# An antibody Fv against a VRR-NUC domain

The binder covered a largely helical surface of a VRR-NUC domain-containing protein from Actinomycetes, where basic side chains lay among hydrophobic ones, bordered by loops and strands.

Target: MTEEQFRRHVRKIAALRGWTLAYHTHNSQRSDAGWPDEVYGHPKTRRTIFAEFKSNTGRLRPEQRDWLRHLAACGFETALWRPKDLDLIVTVLAPNGPRAQLPEHF

Starting Fv: VH: QVQLVQSGAEVKKPGSSVKVSCKASGYTSDDLVLHWVRQAPGQGLEWIGWILPEISVTEYNEKFKGKATITADESTNTAYMELSSLRSEDTAVYYCARDEGEIALAYWGQGTLVTVSS VL: DIQMTQSPSTLSASVGDRVTITCRSSQSLLYSDNIYLLEWYQQKPGKAPKLLIYKASNLQSGVPARFSGSGSGTEFTLTISSLQPDDFATYYCFQALEAPFTFGQGTKVEVK

Predicted structure:
Amino acid sequence: MTEEQFRRHVRKIAALRGWTLAYHTHNSQRSDAGWPDEVYGHPKTRRTIFAEFKSNTGRLRPEQRDWLRHLAACGFETALWRPKDLDLIVTVLAPNGPRAQLPEHF
Amino acid sequence: QVQLVQSGAEVKKPGSSVKVSCKASGYTSDDLVLHWVRQAPGQGLEWIGWILPEISVTEYNEKFKGKATITADESTNTAYMELSSLRSEDTAVYYCARDEGEIALAYWGQGTLVTVSS
Amino acid sequence: DIQMTQSPSTLSASVGDRVTITCRSSQSLLYSDNIYLLEWYQQKPGKAPKLLIYKASNLQSGVPARFSGSGSGTEFTLTISSLQPDDFATYYCFQALEAPFTFGQGTKVEVK
């Protein structure tokens, strides 16, 4: 599964569960380096998730890691999502699902 | 262009089960997502659930959990809905519908009448 | 759950009449950027529903221009500007914002 196909699947699941796509990068050349791929909002539950998408083998660039760490330190739900995480992602996006978290040793 | 072809009508006894199929064909650029909707005779429409066949992710209306099981065969673009422990109240036309973009029920199958009688 | 209420339940009309059907949701259907996930469907006896309107006001391809949708927030309207013989049917609104997705109870438009 390509990174783009995976992102589309997760975006579709999020939409079907009431998450709005508050931001996505149309042109990465106009964003700060490493800014997360997508931002999901769920107004009813007052949740916001900053998500970076990678293939199972894709490397996380240092600036992407820095942005995710910074946003998590600010108290936001943040995630690095790969196709292997799909079951967890579905659970996080469920109504009243657990908070999105960065991997251990991030 | 986009077509959803459902399996034929079924007549079932109470306590049995039935499996309805919905085969999607035709090209679109969106991921395939199929919804199931029911309509009892003379009644309105009720949403049952959806499936994304490629990754087998589902969501159910709580009302139909335990009654309906939605599955899919991604290789054939076919979704299935099994209804268990059938009762006379399960008599309805069951539709599949294709989700497209931001339109939940853009294209509809022809419907499958399931009749439950002794 | 988001409850959808249509009015009227039944409407008697003649060819050429302007027909207005109202749909109210128990919660806002705002998705983003003034996009409301409200759809309208037409159903004739023995047939599957047919999509008329999506995102509250967008006319689906192949649907006659006499059909229009309007509204925002929790209040939405389907209008048929000049009723034709083909328009005698039952109409349903549907919210696609939050599962469980829900239909209105339907409005039957019948010959006066």
């Amino acid at each position: 599964m390509t990174e783009e196909q995976f992102r589309r699947h997760v975006r579709k699941i999020a939409a079907l569960r009431g998450w709005t796509l508050a931001y996505h990068t149309h042109n990465s050349q106009r964003s700060d380096a490493g800014w997360p791929d997508e931002v999901y909002g769920h107004p009813k539950t007052r949740r916001t998730i900053f998500a970076e998408f990678k293939s199972n083998t894709g490397r996380l660039r240092p600036e992407q890691r820095d942005w995710l760490r910074h946003l998590a330190a600010c108290g936001f739900e943040t995630a690095l999502w790969r196709p292997k995480d799909l079951d967890l992602i579905v659970t996080v996006l469920a109504p009243n699902g657990p908070r999105a978290q960065l991997p251990e040793h991030f | 262009q986009v077509q959803l072809v459902q399996s034929g009508a079924e007549v079932k006894k109470p306590g049995s089960s039935v499996k309805v199929s919905c085969k999607a064909s035709g090209y679109t650029s969106d991921d395939l997502v199929l919804h199931w909707v029911r309509q009892a005779p003379g009644q309105g429409l009720e949403w049952i659930g959806w499936i994304l066949p490629e990754i087998s992710v589902t969501e159910y209306n709580e009302k139909f959990k335990g009654k309906a099981t939605i599955t899919a065969d991604e290789s054939t673009n076919t979704a299935y809905m099994e209804l268990s422990s059938l009762r006379s109240e399960d008599t309805a036309v069951y539709y599949c519908a294709r989700d497209e973009g931001e339109i939940a029920l853009a294209y509809w199958g022809q419907g499958t009448l399931v009749t439950v009688s002794s | 759950d988001i409850q959808m209420t249509q009015s009227p339940s039944t409407l008697s009309a003649s060819v050429g009449d302007r027909v207005t059907i109202t749909c109210r949701s128990s919660q806002s259907l705002l998705y983003s950027d003034n996009i409301y996930l409200l759809e309208w469907y037409q159903q004739k006896p023995g047939k599957a529903p047919k999509l008329l309107i999506y995102k509250a006001s967008n006319l689906q391809s192949g649907v006659p221009a006499r059909f229009s949708g309007s509204g925002s927030g929790t209040e939405f309207t389907l209008t048929i500007s000049s009723l034709q013989p083909d328009d005698f049917a039952t109409y349903y609104c549907f919210q696609a914002l939050e599962a469980p997705f829900t239909f209105g109870q339907g409005t039957k438009v019948e010959v006066k």

All structures and changes in binding here were predicted by computer, and none was measured experimentally. Numbering runs sequentially along each chain. Binder residues are marked heavy or light, and all others belong to the target. Each mutant was compared with the parent sequence, the best design up to that point.

## 1. Heavy V33R, light F101L

Computed binding went down sharply with these substitutions. Heavy V33 in CDR-H1 had packed against K12 and L16, and light F101 in CDR-L3 against L16. The mutant could not be placed reliably. Arginine may have crowded this patch and repelled K12.

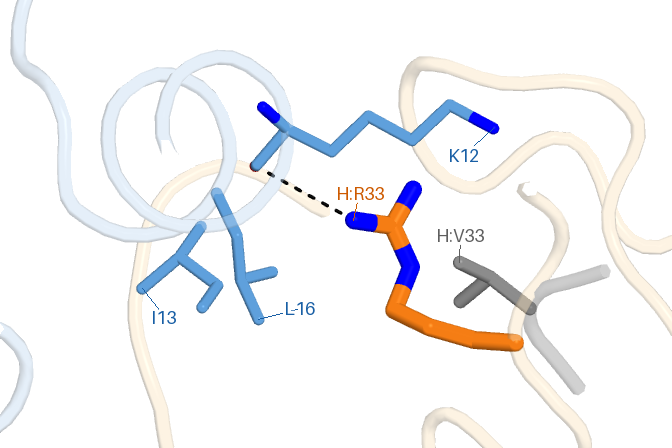
Heavy V33R near K12, I13 and L16, with old side chains gray, new ones orange and target residues blue. In every panel, a dashed line is a polar contact in that particular model; only those that persist from model to model count as bonds in the text.

## 2. Heavy D31L, heavy D99G, light Y31N

This mutant was expected to hurt binding badly. Heavy D31 had formed a salt bridge with R8 and a hydrogen bond to H9, heavy D99 in CDR-H3 had paired with K12, and light Y31 in CDR-L1 had rested on T20. No dependable pose remained, perhaps because acids facing a basic helix were removed.

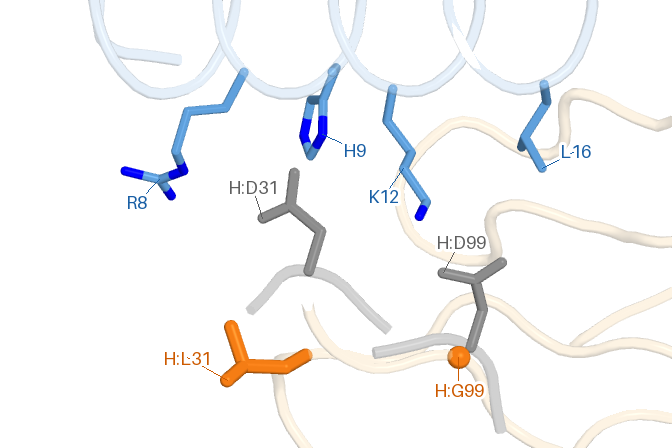
Heavy D31L and D99G on the parent's pose, with R8, H9, K12 and L16.

## 3. Heavy H35N, heavy G101E, light E98Q

The modelled interaction got weaker. Heavy position 35 lost its faint contact with L16, and heavy G101's backbone hydrogen bond to K12 gave way to a glancing touch. Light Q98 still packed on K44 but, being neutral, lacked glutamate's salt bridge.

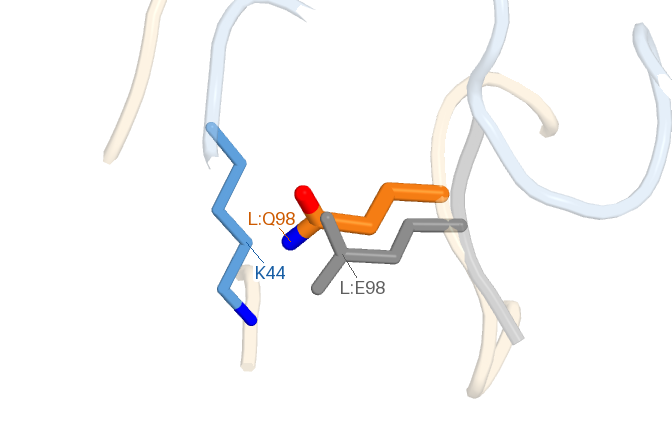
Light E98Q beside K44.

## 4. Heavy T58S, light A96S, light A99V

Computed binding hardly moved, and the parent sequence was kept. Before and after, heavy position 58 in CDR-H2 grazed R17, light position 99 grazed L16, and light position 96 made no lasting contact. These marginal sites seemed to tolerate modest changes.

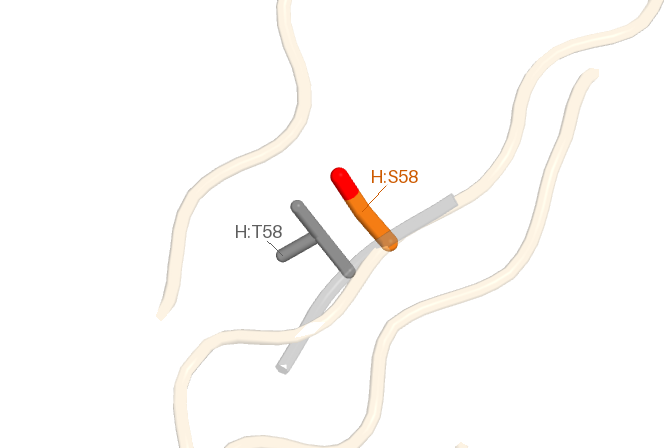
Heavy T58S, with no target residue close enough to draw.

## 5. Heavy D31R, heavy L52S, heavy D99K

The modelled interaction became much weaker, leaving the pose uncertain. Positive charges replaced the aspartates paired with R8 and K12, making repulsion a likely cause. Heavy L52 in CDR-H2 had only brushed H9.

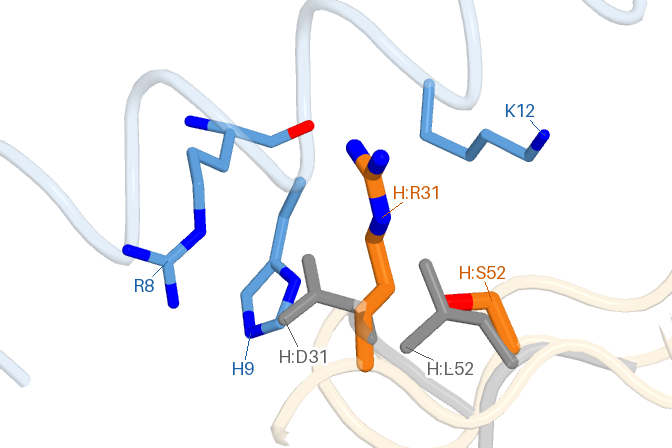
Heavy D31R and L52S on the parent's pose, with R8, H9 and K12.

## 6. Heavy V33K, heavy G101Y, light F101L

These substitutions were expected to hurt greatly, and no convincing complex emerged. Lysine brought positive charge beside K12, tyrosine added bulk where glycine's backbone had bonded to K12, and leucine replaced the ring against L16. Any could have contributed.

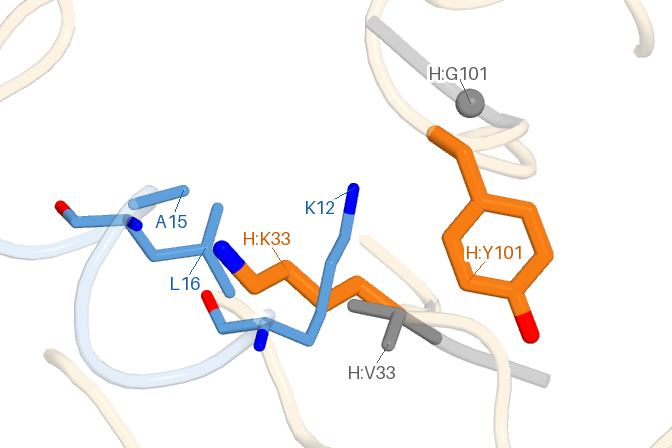
Heavy G101Y and V33K on the parent's pose, with K12, A15 and L16.

## 7. Heavy I55A, heavy D99K

Computed binding fell steeply. Heavy I55 in CDR-H2 had packed on H9 and L86, which alanine was probably too short to reach, while lysine reversed the charge facing K12. The mutant had no reliable pose.

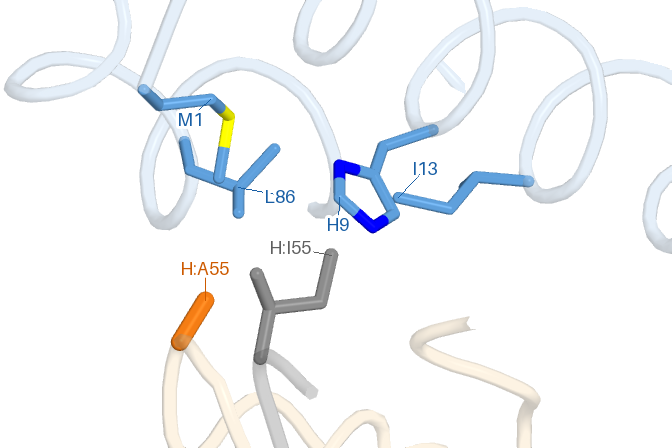
Heavy I55A near M1, H9, I13 and L86.

## 8. Heavy V33L, heavy I55L

The modelled interaction got far weaker, with no trustworthy placement. Both side chains stayed hydrophobic but lost their beta branch. The packing against K12 and L16, or against H9 and L86, may therefore have depended on shape.

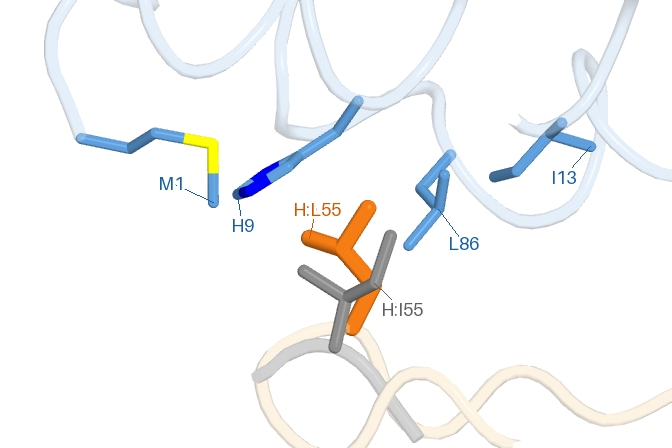
Heavy I55L near M1, H9, I13 and L86.

## 9. Heavy G101N, light F101V

A large drop in computed binding followed, and the pose was unresolved. Asparagine may have disturbed the loop backbone that bonded to K12, while valine offered L16 much less surface than phenylalanine.

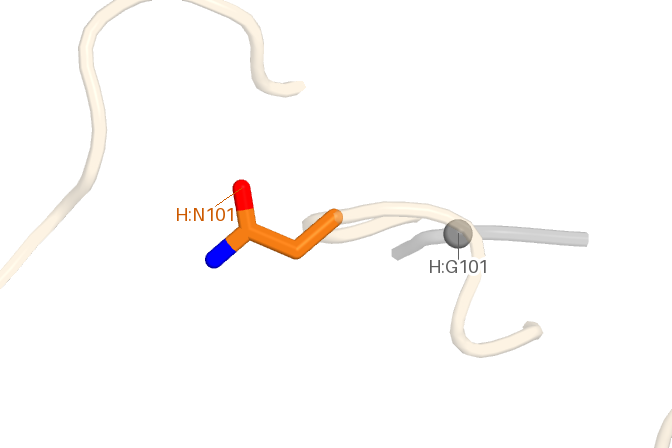
Heavy G101N, with no target residue within drawing range.

## 10. Heavy V33D, heavy E54H, light L97F

This combination was expected to hurt severely and gave no credible pose. Aspartate put a charge against hydrophobic L16, and histidine replaced the CDR-H2 glutamate that had packed on and hydrogen-bonded to H9. Light L97 had only skimmed A15 and G18.

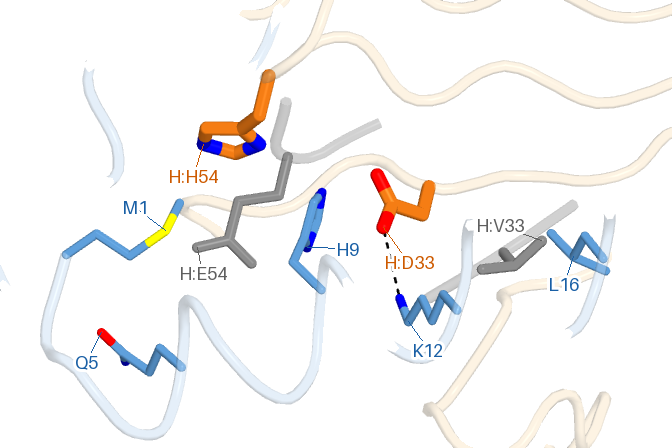
Heavy V33D and E54H with M1, Q5, H9, K12 and L16.

## 11. Light A99V, light F101L

Computed binding went down. Light position 99 still grazed L16, but light L101 lost the steady contact that phenylalanine had made there. Since light A99V had been tolerated in mutant 4, losing the ring was the likelier cause.

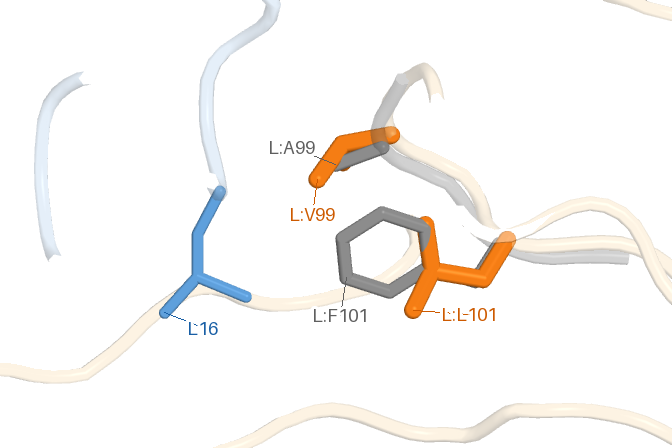
Light A99V and F101L beside L16.

## 12. Light Y31F, light L37R

The modelled interaction got stronger, and this mutant became the parent sequence. Light F31 packed on T20 as tyrosine had, so the hydroxyl appeared dispensable. Light position 37 made no steady contact with either side chain.

Elsewhere, heavy E59 gained packing on R17, light S32 hydrogen-bonded to the L21 backbone, and light A99 formed a backbone hydrogen bond with L16. The Fv may have settled differently, though neither substitution could be credited alone.

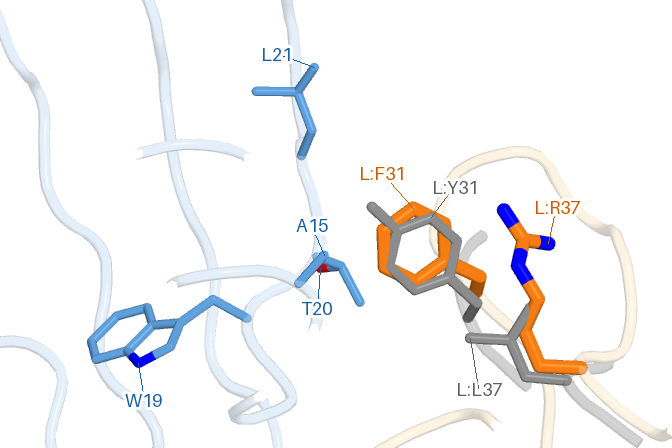
Light Y31F and L37R with A15, W19, T20 and L21.

## 13. Heavy D31Y, heavy G101D, light F101L

These substitutions were expected to hurt. Heavy Y31 packed on M1, H9 and L86 and made a backbone hydrogen bond to H9, but lacked the R8 salt bridge. Heavy D101 kept the backbone bond to K12, and light L101 packed on L16 this time.

Light F31 and S32 gained contacts with A22, while heavy D30 lost its own salt bridge with R8, and heavy L52 and E59 lost packing on H9 and R17. The bulky tyrosine may have shifted the heavy chain.

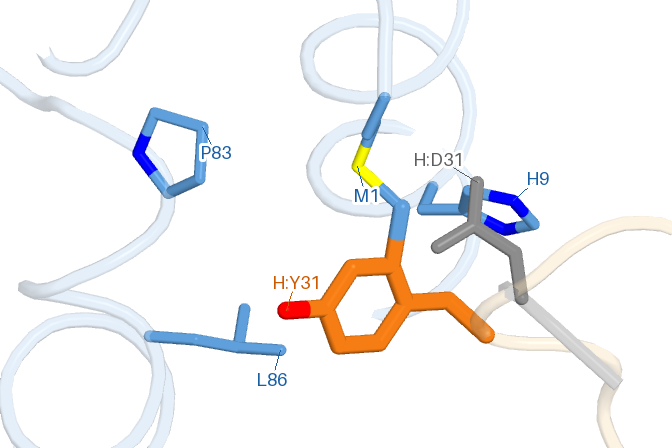
Heavy D31Y near M1, H9, P83 and L86, with the parent laid onto the mutant's pose.

## 14. Heavy L52S, light S32A, light E98Q

Computed binding dropped heavily, and the pose became unreliable. Serine shortened the side chain packed on H9, alanine lacked a hydroxyl to offer the L21 backbone, and glutamine removed the charge paired with K44.

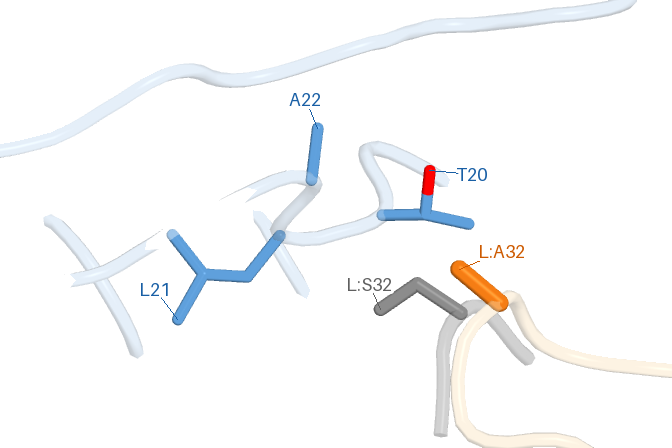
Light S32A on the parent's pose, with T20, L21 and A22.

## 15. Heavy P53L, light I35K, light E98Y

This mutant was expected to help, and its substitutions were carried forward. Light Y98 exchanged the K44 salt bridge for packing on G18, H42 and K44. A broad ring plausibly repaid the lost charge in a way glutamine could not. Heavy position 53 and light position 35 had no steady contacts before or after, though indirect effects were possible.

Heavy D31, heavy L52 and light F31 gained packing on R8, K12 and W19, respectively, while the contacts gained in mutant 12 disappeared.

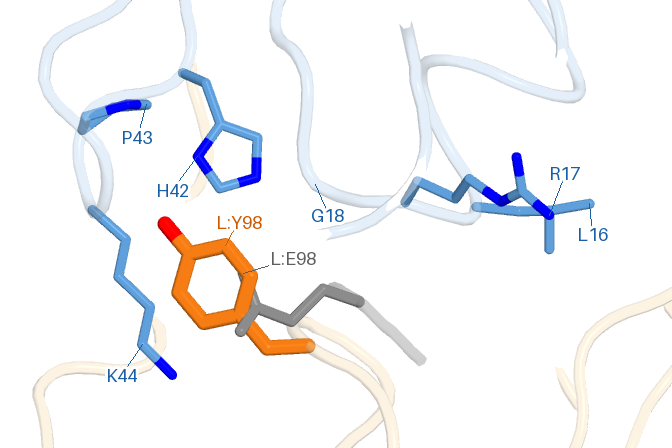
Light E98Y with L16, R17, G18, H42, P43 and K44.

## 16. Heavy D31T, light D33K, light A96V

Computed binding went up, and these substitutions were kept. Heavy T31 gave up the contacts with R8 but still hydrogen-bonded to H9, and packed on H9 and K12. Heavy D30 paired with R8 in this mutant, which may have made the second acid unnecessary.

Neither light substitution touched the target steadily, so contacts did not explain their role. Light F31 added packing on A15 and a backbone hydrogen bond to T20, and light F101 regained packing on L16, while heavy L52 left K12.

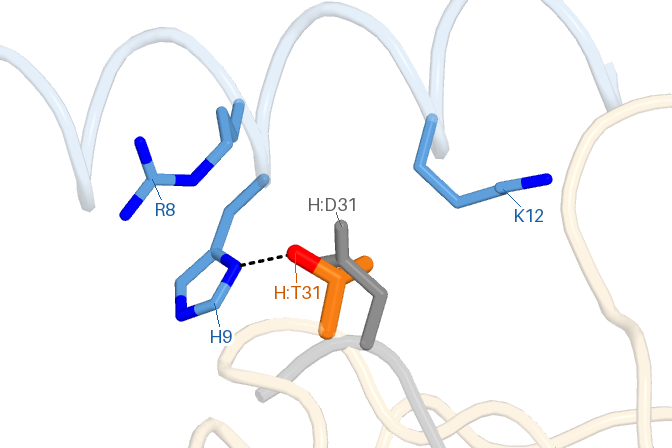
Heavy D31T with R8, H9 and K12.

## What the target asked of a binder

Mutant 16 was the best overall, with a confidently modelled interface and far stronger predicted binding than the start.

Final Fv: VH: QVQLVQSGAEVKKPGSSVKVSCKASGYTSDTLVLHWVRQAPGQGLEWIGWILLEISVTEYNEKFKGKATITADESTNTAYMELSSLRSEDTAVYYCARDEGEIALAYWGQGTLVTVSS VL: DIQMTQSPSTLSASVGDRVTITCRSSQSLLFSKNKYRLEWYQQKPGKAPKLLIYKASNLQSGVPARFSGSGSGTEFTLTISSLQPDDFATYYCFQVLYAPFTFGQGTKVEVK

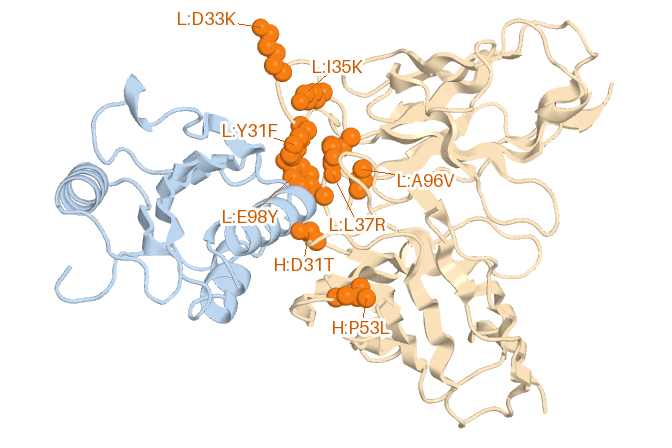
The final complex, with the target pale blue, the binder pale orange and side chains that differ from the start as orange spheres.

Substitutions always came in groups, so preferences at single positions remained inferences. The predictions favored acids at heavy D30, D99 and E59, facing R8, K12 and R17, and hydrogen-bonding side chains at heavy T31 and E54 for H9. They favored close-fitting hydrophobic residues at heavy V33, W50, L52, I55 and V57, covering H9, K12, I13, L16, L86 and V90, with glycine at heavy 101 beside K12.

On the light chain, the predictions favored aromatic rings: F31 over A15 and G18 to T20, Y98 against G18, H42 and K44, and F101 on L16. They disfavored mutants that put positive charge opposite R8 or K12, reshaped heavy V33 or I55, enlarged heavy G101, or shrank heavy L52 or light F101.